Student: The target is an ester cyclase from an Acidobacteriota bacterium.

Target sequence: MDPIIERQRAIVAEHIRCENVHHWPGVYDTFVQDERAYYEVMPLGTKFLGIEGVRNFYGAIAAAFPDMHIEVLCEYDVRGCSIREVVITGTHTGEYLGLKPLGNKAHVELAAFYLFNEDTTKLIAERIYYDQARLAAQLQAKQASLPA

Starting binder: MTPIELKVAQIHFLLSQIKWAVKNYEADGETKDALKKAKKNINDATDQLDDAVDELIELIEAAN

Backbone model:
Amino acid sequence: MDPIIERQRAIVAEHIRCENVHHWPGVYDTFVQDERAYYEVMPLGTKFLGIEGVRNFYGAIAAAFPDMHIEVLCEYDVRGCSIREVVITGTHTGEYLGLKPLGNKAHVELAAFYLFNEDTTKLIAERIYYDQARLAAQLQAKQASLPA
Amino acid sequence: MTPIELKVAQIHFLLSQIKWAVKNYEADGETKDALKKAKKNINDATDQLDDAVDELIELIEAAN
């Protein structure tokens, strides 16, 4: 295996591991620790700029979905960019996009793009794609909660 | 979601970014360094918010 790809895979694996145990400092540590970092939410056209912007993104998500979990379905790696197809689940119990937290279950199919710095030691960026309309409909559904 | 609904959702996300900048400033001990970081995040979010509001107005006008 290409050593660059090995480093990329290790960084992404640690990033997701930290997310799944909600160790947010470990997640931030996988990014460059300066103004080059960013998080990009494509369905909403929004960037969280710099390492502090990245921290703010995760703080907002963690407050909205305290039980967030990521299941990796597919892995693709090229030099400089790793891609993961994932399912993200969580319970909507905090503020998110002005939507009332009804306690609904979220189930989001998502592609995450991880963009690396030149020496492939840290993330410059994470860019995500998902269906915002499906997520919004899940969160706004007024039916009684049902087992997934 | 309509383009208008998506733009409103983006605006909420940008407001959330400002709120979290203040929360992180407090969590970081309210130092001069923490203030500098919070100011940058608030300014960055405000710049994006300014654009998003202009775009929302354009979307509303185009829908008529």

Tutor: All the structures and binding outcomes here are computed predictions, and none comes from an assay.

Student: Is the Gln48Val variant predicted to bind more strongly?

Tutor: No, it appears comparable. In the binder's second helix, Gln48 touches target Lys47 and hydrogen-bonds to its backbone. Valine makes no lasting contact and a few contacts elsewhere fade, so these seem dispensable. The starting design remains the current lead.

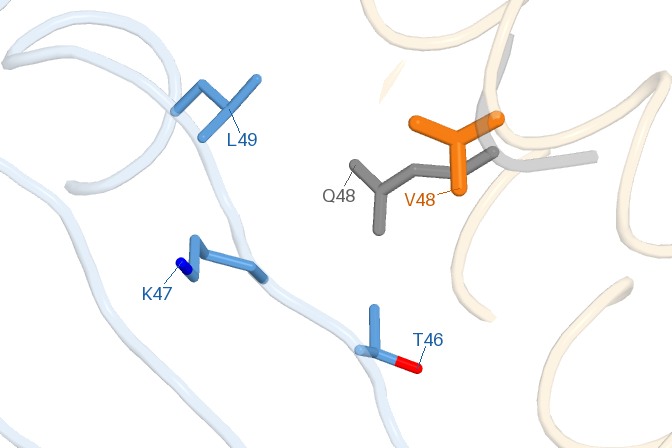
Gln48Val near target Thr46, Lys47 and Leu49, with the old side chain gray, the new one orange and target residues blue. The close-ups each come from a single predicted structure, whose polar contacts are dashed; some don't hold up in repeat predictions, and the text doesn't count them.

Student: Suppose Asn24Asp were introduced into the first helix. What would happen to binding?

Tutor: It would probably weaken sharply. Asn24 lies against target Arg55 and hydrogen-bonds to target Asn56, while the variant has no reliable placement. Despite the arginine, a negative charge may sit badly near target Glu52 and the binder's own Asp28.

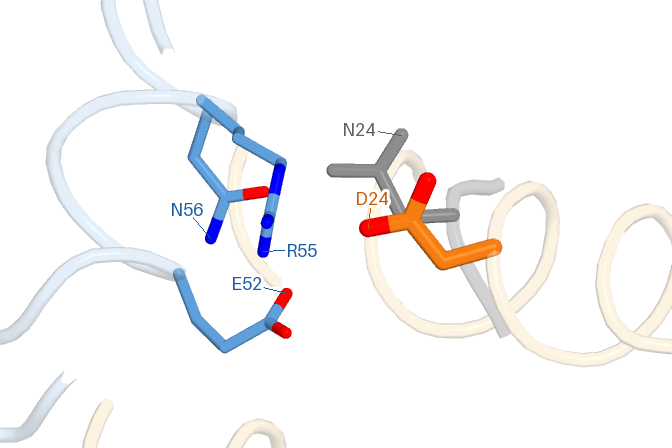
Asn24Asp with target Glu52, Arg55 and Asn56.

Student: If we make Met1Ile, do we lose affinity?

Tutor: Yes, predicted affinity falls steeply. Met1, at the binder's tip, rests on target Gln132 and Ala133. Branched isoleucine may fit less well than flexible methionine, but the complex becomes too uncertain for contacts to explain so large a drop.

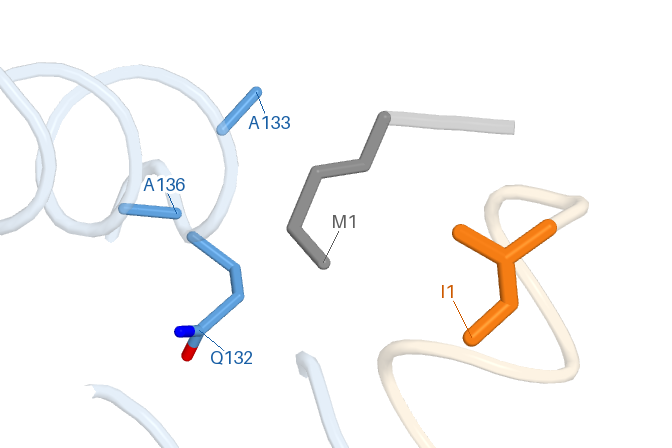
Met1Ile overlaid on the lead's pose, with target Gln132, Ala133 and Ala136.

Student: Assuming Ala27Val were built, would it beat the current lead?

Tutor: Probably not; it would fall far short. Ala27 has no persistent target contact, and the variant finds no convincing binding mode. Contacts offer no explanation, though valine is bulkier and less suited to a helix.

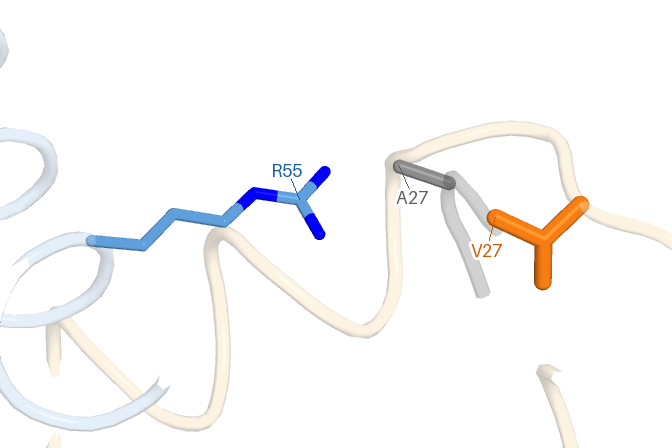
Ala27Val overlaid on the lead's pose, with target Arg55.

Student: Is Gln17Tyr predicted to bind more strongly?

Tutor: No, it appears to bind more weakly. Gln17, midway along the first helix, leans on target Phe48. Tyrosine might seem a natural partner for that ring, but the variant cannot be placed with confidence, leaving the cause unclear.

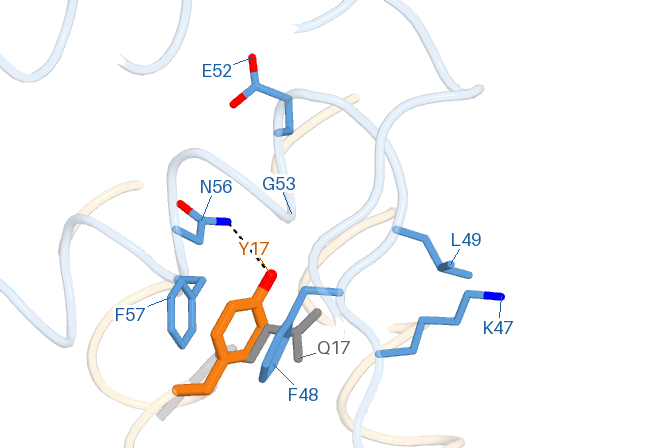
Gln17Tyr with target Lys47, Phe48, Leu49 and Asn56.

Student: Suppose we introduced Asn24Arg. What would happen?

Tutor: Probably little change in binding. Arginine gives up the hydrogen bond to target Asn56 but forms one to the backbone of target Arg55, which it still touches. That may offset having the positive charges close together.

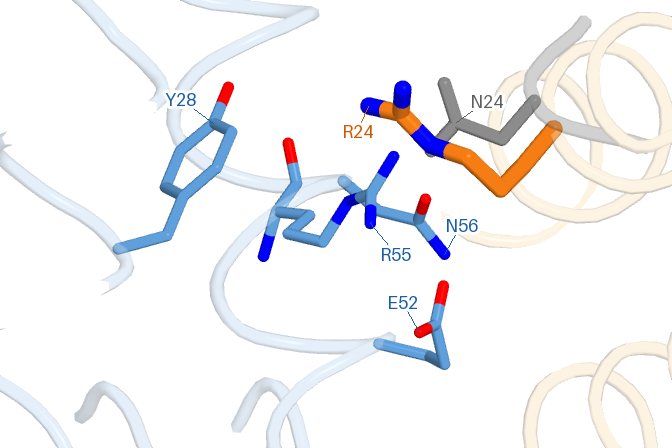
Asn24Arg with target Glu52, Arg55 and Asn56.

Student: Does Asn24Glu cost us affinity?

Tutor: Yes, a great deal in the prediction. No dependable arrangement replaces asparagine's contacts with target Arg55 and Asn56. Both acids fare badly while the long arginine is tolerated, which suggests that negative charge is the trouble.

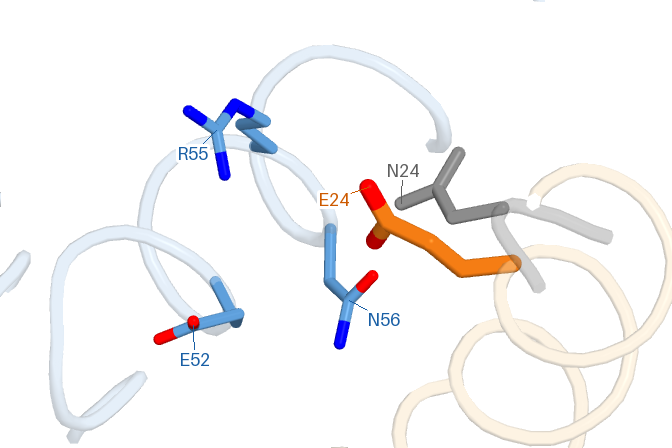
Asn24Glu with target Glu52, Arg55 and Asn56.

Student: Would Asn41Asp, in the second helix, beat the current lead?

Tutor: Probably not; it would fall short. Asn41 sits against target Glu52, so aspartate would put like charges side by side. Repulsion is a plausible cause, although the variant's position on the target is uncertain.

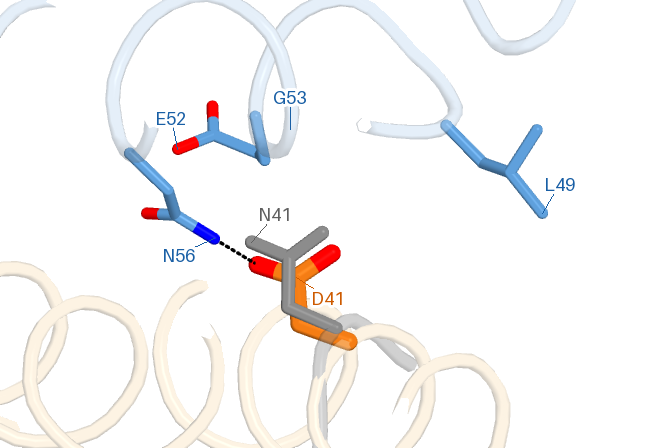
Asn41Asp with target Leu49, Glu52, Gly53 and Asn56.

Student: Is Asn41Gln predicted to bind more strongly?

Tutor: Yes, it appears to, and it becomes the current lead. Glutamine keeps the contact with target Glu52 and adds hydrogen bonds to Asn56 and the backbones of Leu49 and Gly53. Its extra carbon seems to bring the amide within reach of them. Elsewhere, binder Lys19 loses its salt bridge to target Glu95, and binder Trp20 slips off target Ala63.

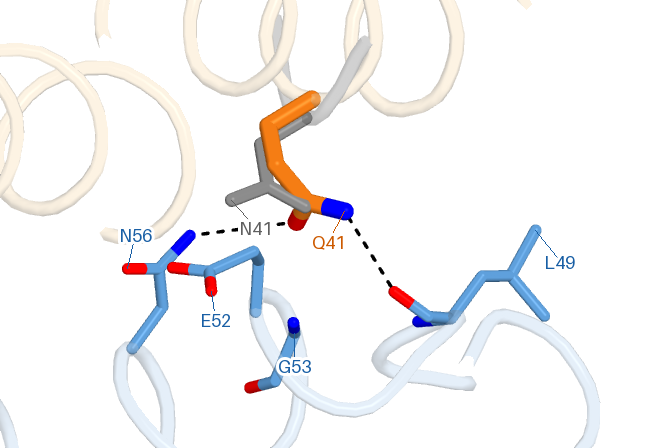
Asn41Gln with target Leu49, Glu52, Gly53 and Asn56.

Student: Suppose Phe13Gln were added to the first helix. What would happen to binding?

Tutor: It would likely improve greatly. Phe13 nestles among target Val41, Leu44, Thr46, Phe48, Phe57 and Leu97. Glutamine lets go of Val41 and Phe57, keeps the rest and hydrogen-bonds to Thr46, while binder Trp20 regains target Ala63. This mostly greasy patch seems to favor a slimmer side chain that can pair with its threonine. The current lead now carries Gln13 and Gln41.

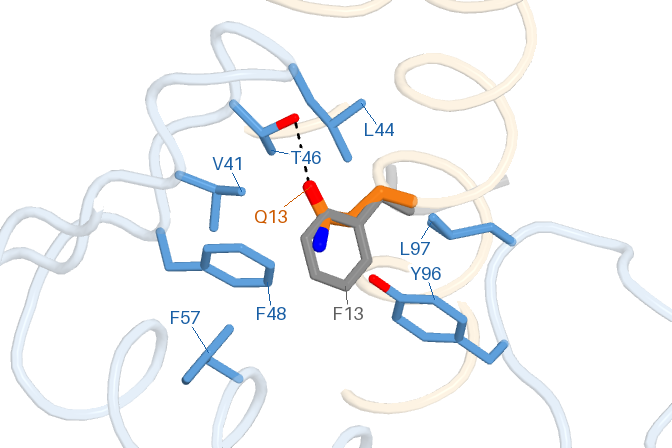
Phe13Gln with target Val41, Leu44, Thr46, Phe48, Phe57 and Leu97.

Student: If we make Gln17Trp, do we lose affinity?

Tutor: No, we are predicted to gain it, and Trp17 joins the current lead. Gln17 here touches target Phe48 and hydrogen-bonds to the Lys47 backbone. Tryptophan trades that bond for broad contact with Thr46, Lys47, Phe48, Leu49 and Asn56, and binder Lys19 recovers its salt bridge. The wider coverage probably helps, but a ring alone may not suffice: tyrosine fared worse, albeit before positions 13 and 41 changed.

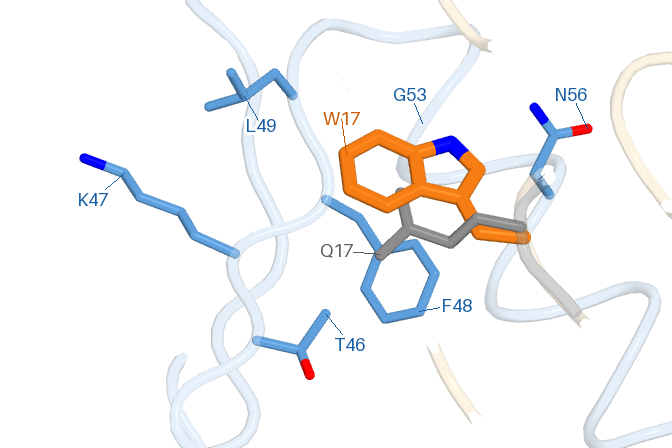
Gln17Trp with target Thr46, Lys47, Phe48, Leu49 and Asn56.

Student: Assuming Leu14Pro were built, would it beat the current lead?

Tutor: Probably not; it would fall well short. Leu14 only grazes target Thr46, so there is little contact to lose, yet the variant has no trustworthy placement. Proline lacks a backbone amide hydrogen and likely disrupts the helix carrying Gln13 and Trp17.

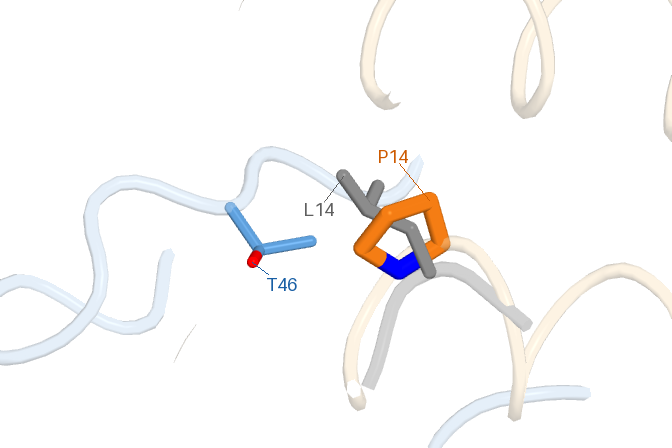
Leu14Pro overlaid on the lead's pose, with target Thr46.

Student: Is Asn24Leu predicted to bind more strongly?

Tutor: No, it appears comparable. Leucine touches target Arg55 and Asn56 without asparagine's hydrogen bond, and other contacts are gained and lost. That bond seems optional, consistent with this position mainly objecting to acids. The lead keeps Asn24.

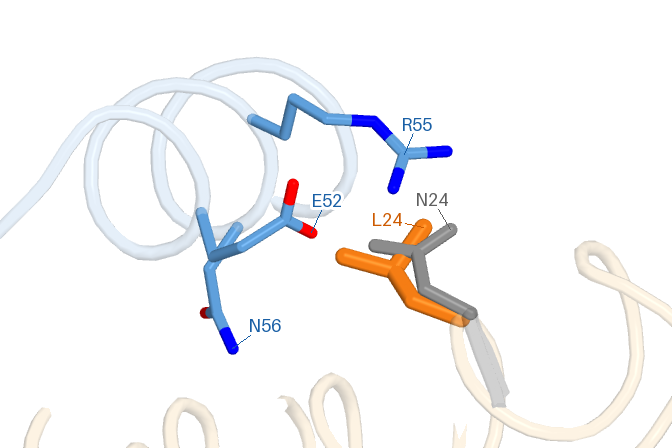
Asn24Leu with target Glu52, Arg55 and Asn56.

Student: Suppose we introduced Asp44Leu in the second helix. What would happen?

Tutor: Probably little change in binding, so Asp44 stays. Both side chains rest on target Leu49. Pairing leucines brings no evident benefit, perhaps because this spot remains partly exposed to water.

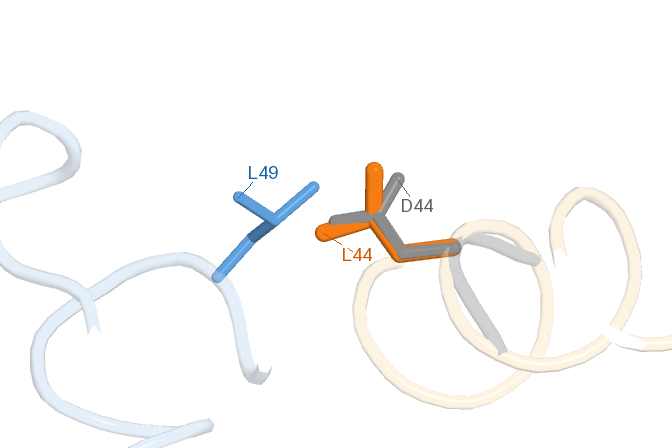
Asp44Leu with target Leu49.

Student: If we make Gln41Leu, do we lose affinity?

Tutor: Yes, predicted affinity drops heavily. Leucine still touches target Glu52, but cannot form glutamine's hydrogen bonds to Asn56 and the backbones of Leu49 and Gly53. A new salt bridge from binder Lys37 to target Glu52 does not make up the loss. This supports the idea that the amide matters here.

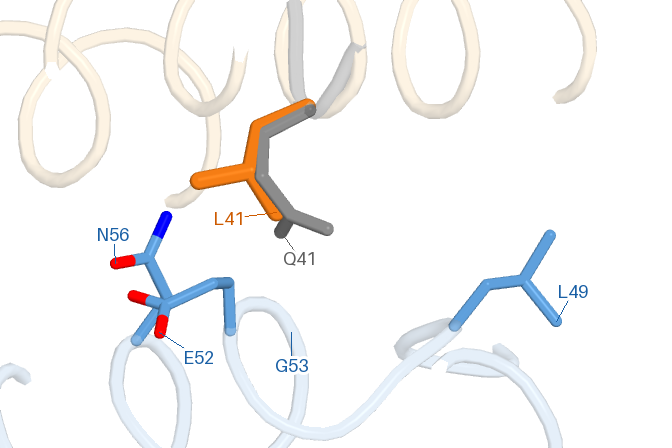
Gln41Leu with target Leu49, Glu52, Gly53 and Asn56.

Student: Would Gln13Asn beat the current lead?

Tutor: Probably not; it would trail far behind, with no clear binding mode. Asparagine has the same amide on a shorter stalk, so it may be unable to hydrogen-bond to target Thr46 while also touching Leu44, Phe48 and Leu97. Polarity alone seems insufficient.

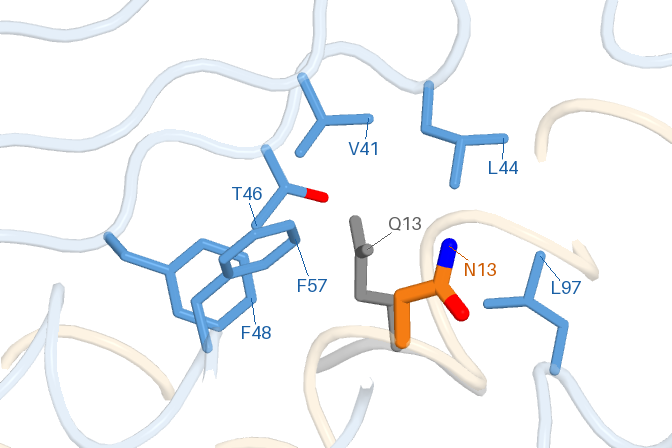
Gln13Asn overlaid on the lead's pose, with target Leu44, Thr46, Phe48 and Leu97.

Student: Is His12Asn, in the first helix, predicted to bind more strongly?

Tutor: No, it appears comparable, and His12 stays. Both residues lie against the target loop at Leu97 and Gly98. Asparagine adds a hydrogen bond to the Leu97 backbone, while binder Trp17 loses touch with target Leu49, with no clear net gain.

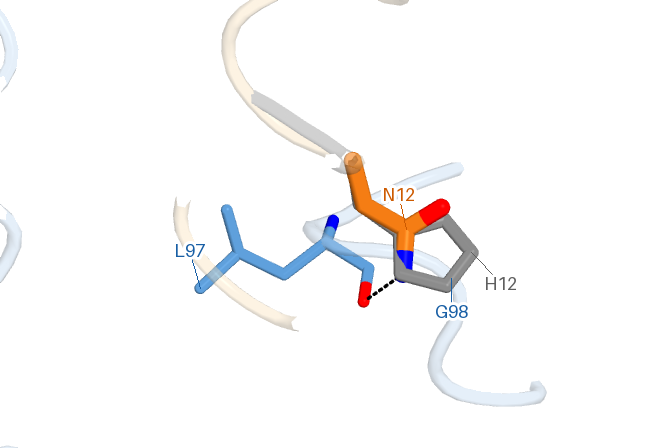
His12Asn with target Leu97 and Gly98.

Student: Which design comes out best overall?

Tutor: The one carrying Phe13Gln, Gln17Trp and Asn41Gln. It has a confidently modelled interface and is predicted to bind far better than the starting design.

Final binder: MTPIELKVAQIHQLLSWIKWAVKNYEADGETKDALKKAKKQINDATDQLDDAVDELIELIEAAN

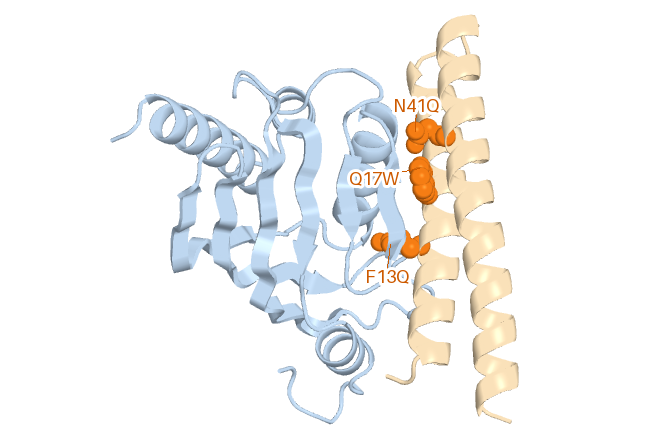
The final complex, with the target pale blue, the binder pale orange and the side chains that differ from the start as orange spheres.

Student: What does this target want from a binder?

Tutor: The predictions favor a binder that covers the target strand around Thr46 to Leu49 and the helix that follows. At binder position 13 they favor glutamine, which touches the hydrophobic patch and hydrogen-bonds to target Thr46. At 17 they favor tryptophan spread across the strand. At 41 they favor glutamine, long enough to hydrogen-bond to the target backbone and Asn56. Binder Trp20 also lies along the target helix, though no variant tests it.

Binder positions 12, 44 and 48 tolerate the mutations tried, and 24 accepts asparagine, arginine or leucine. The predictions favor keeping Met1 and Ala27, and avoiding acids at 24 and 41, proline at 14, the shorter asparagine at 13 or 41, and leucine in place of the amide at 41.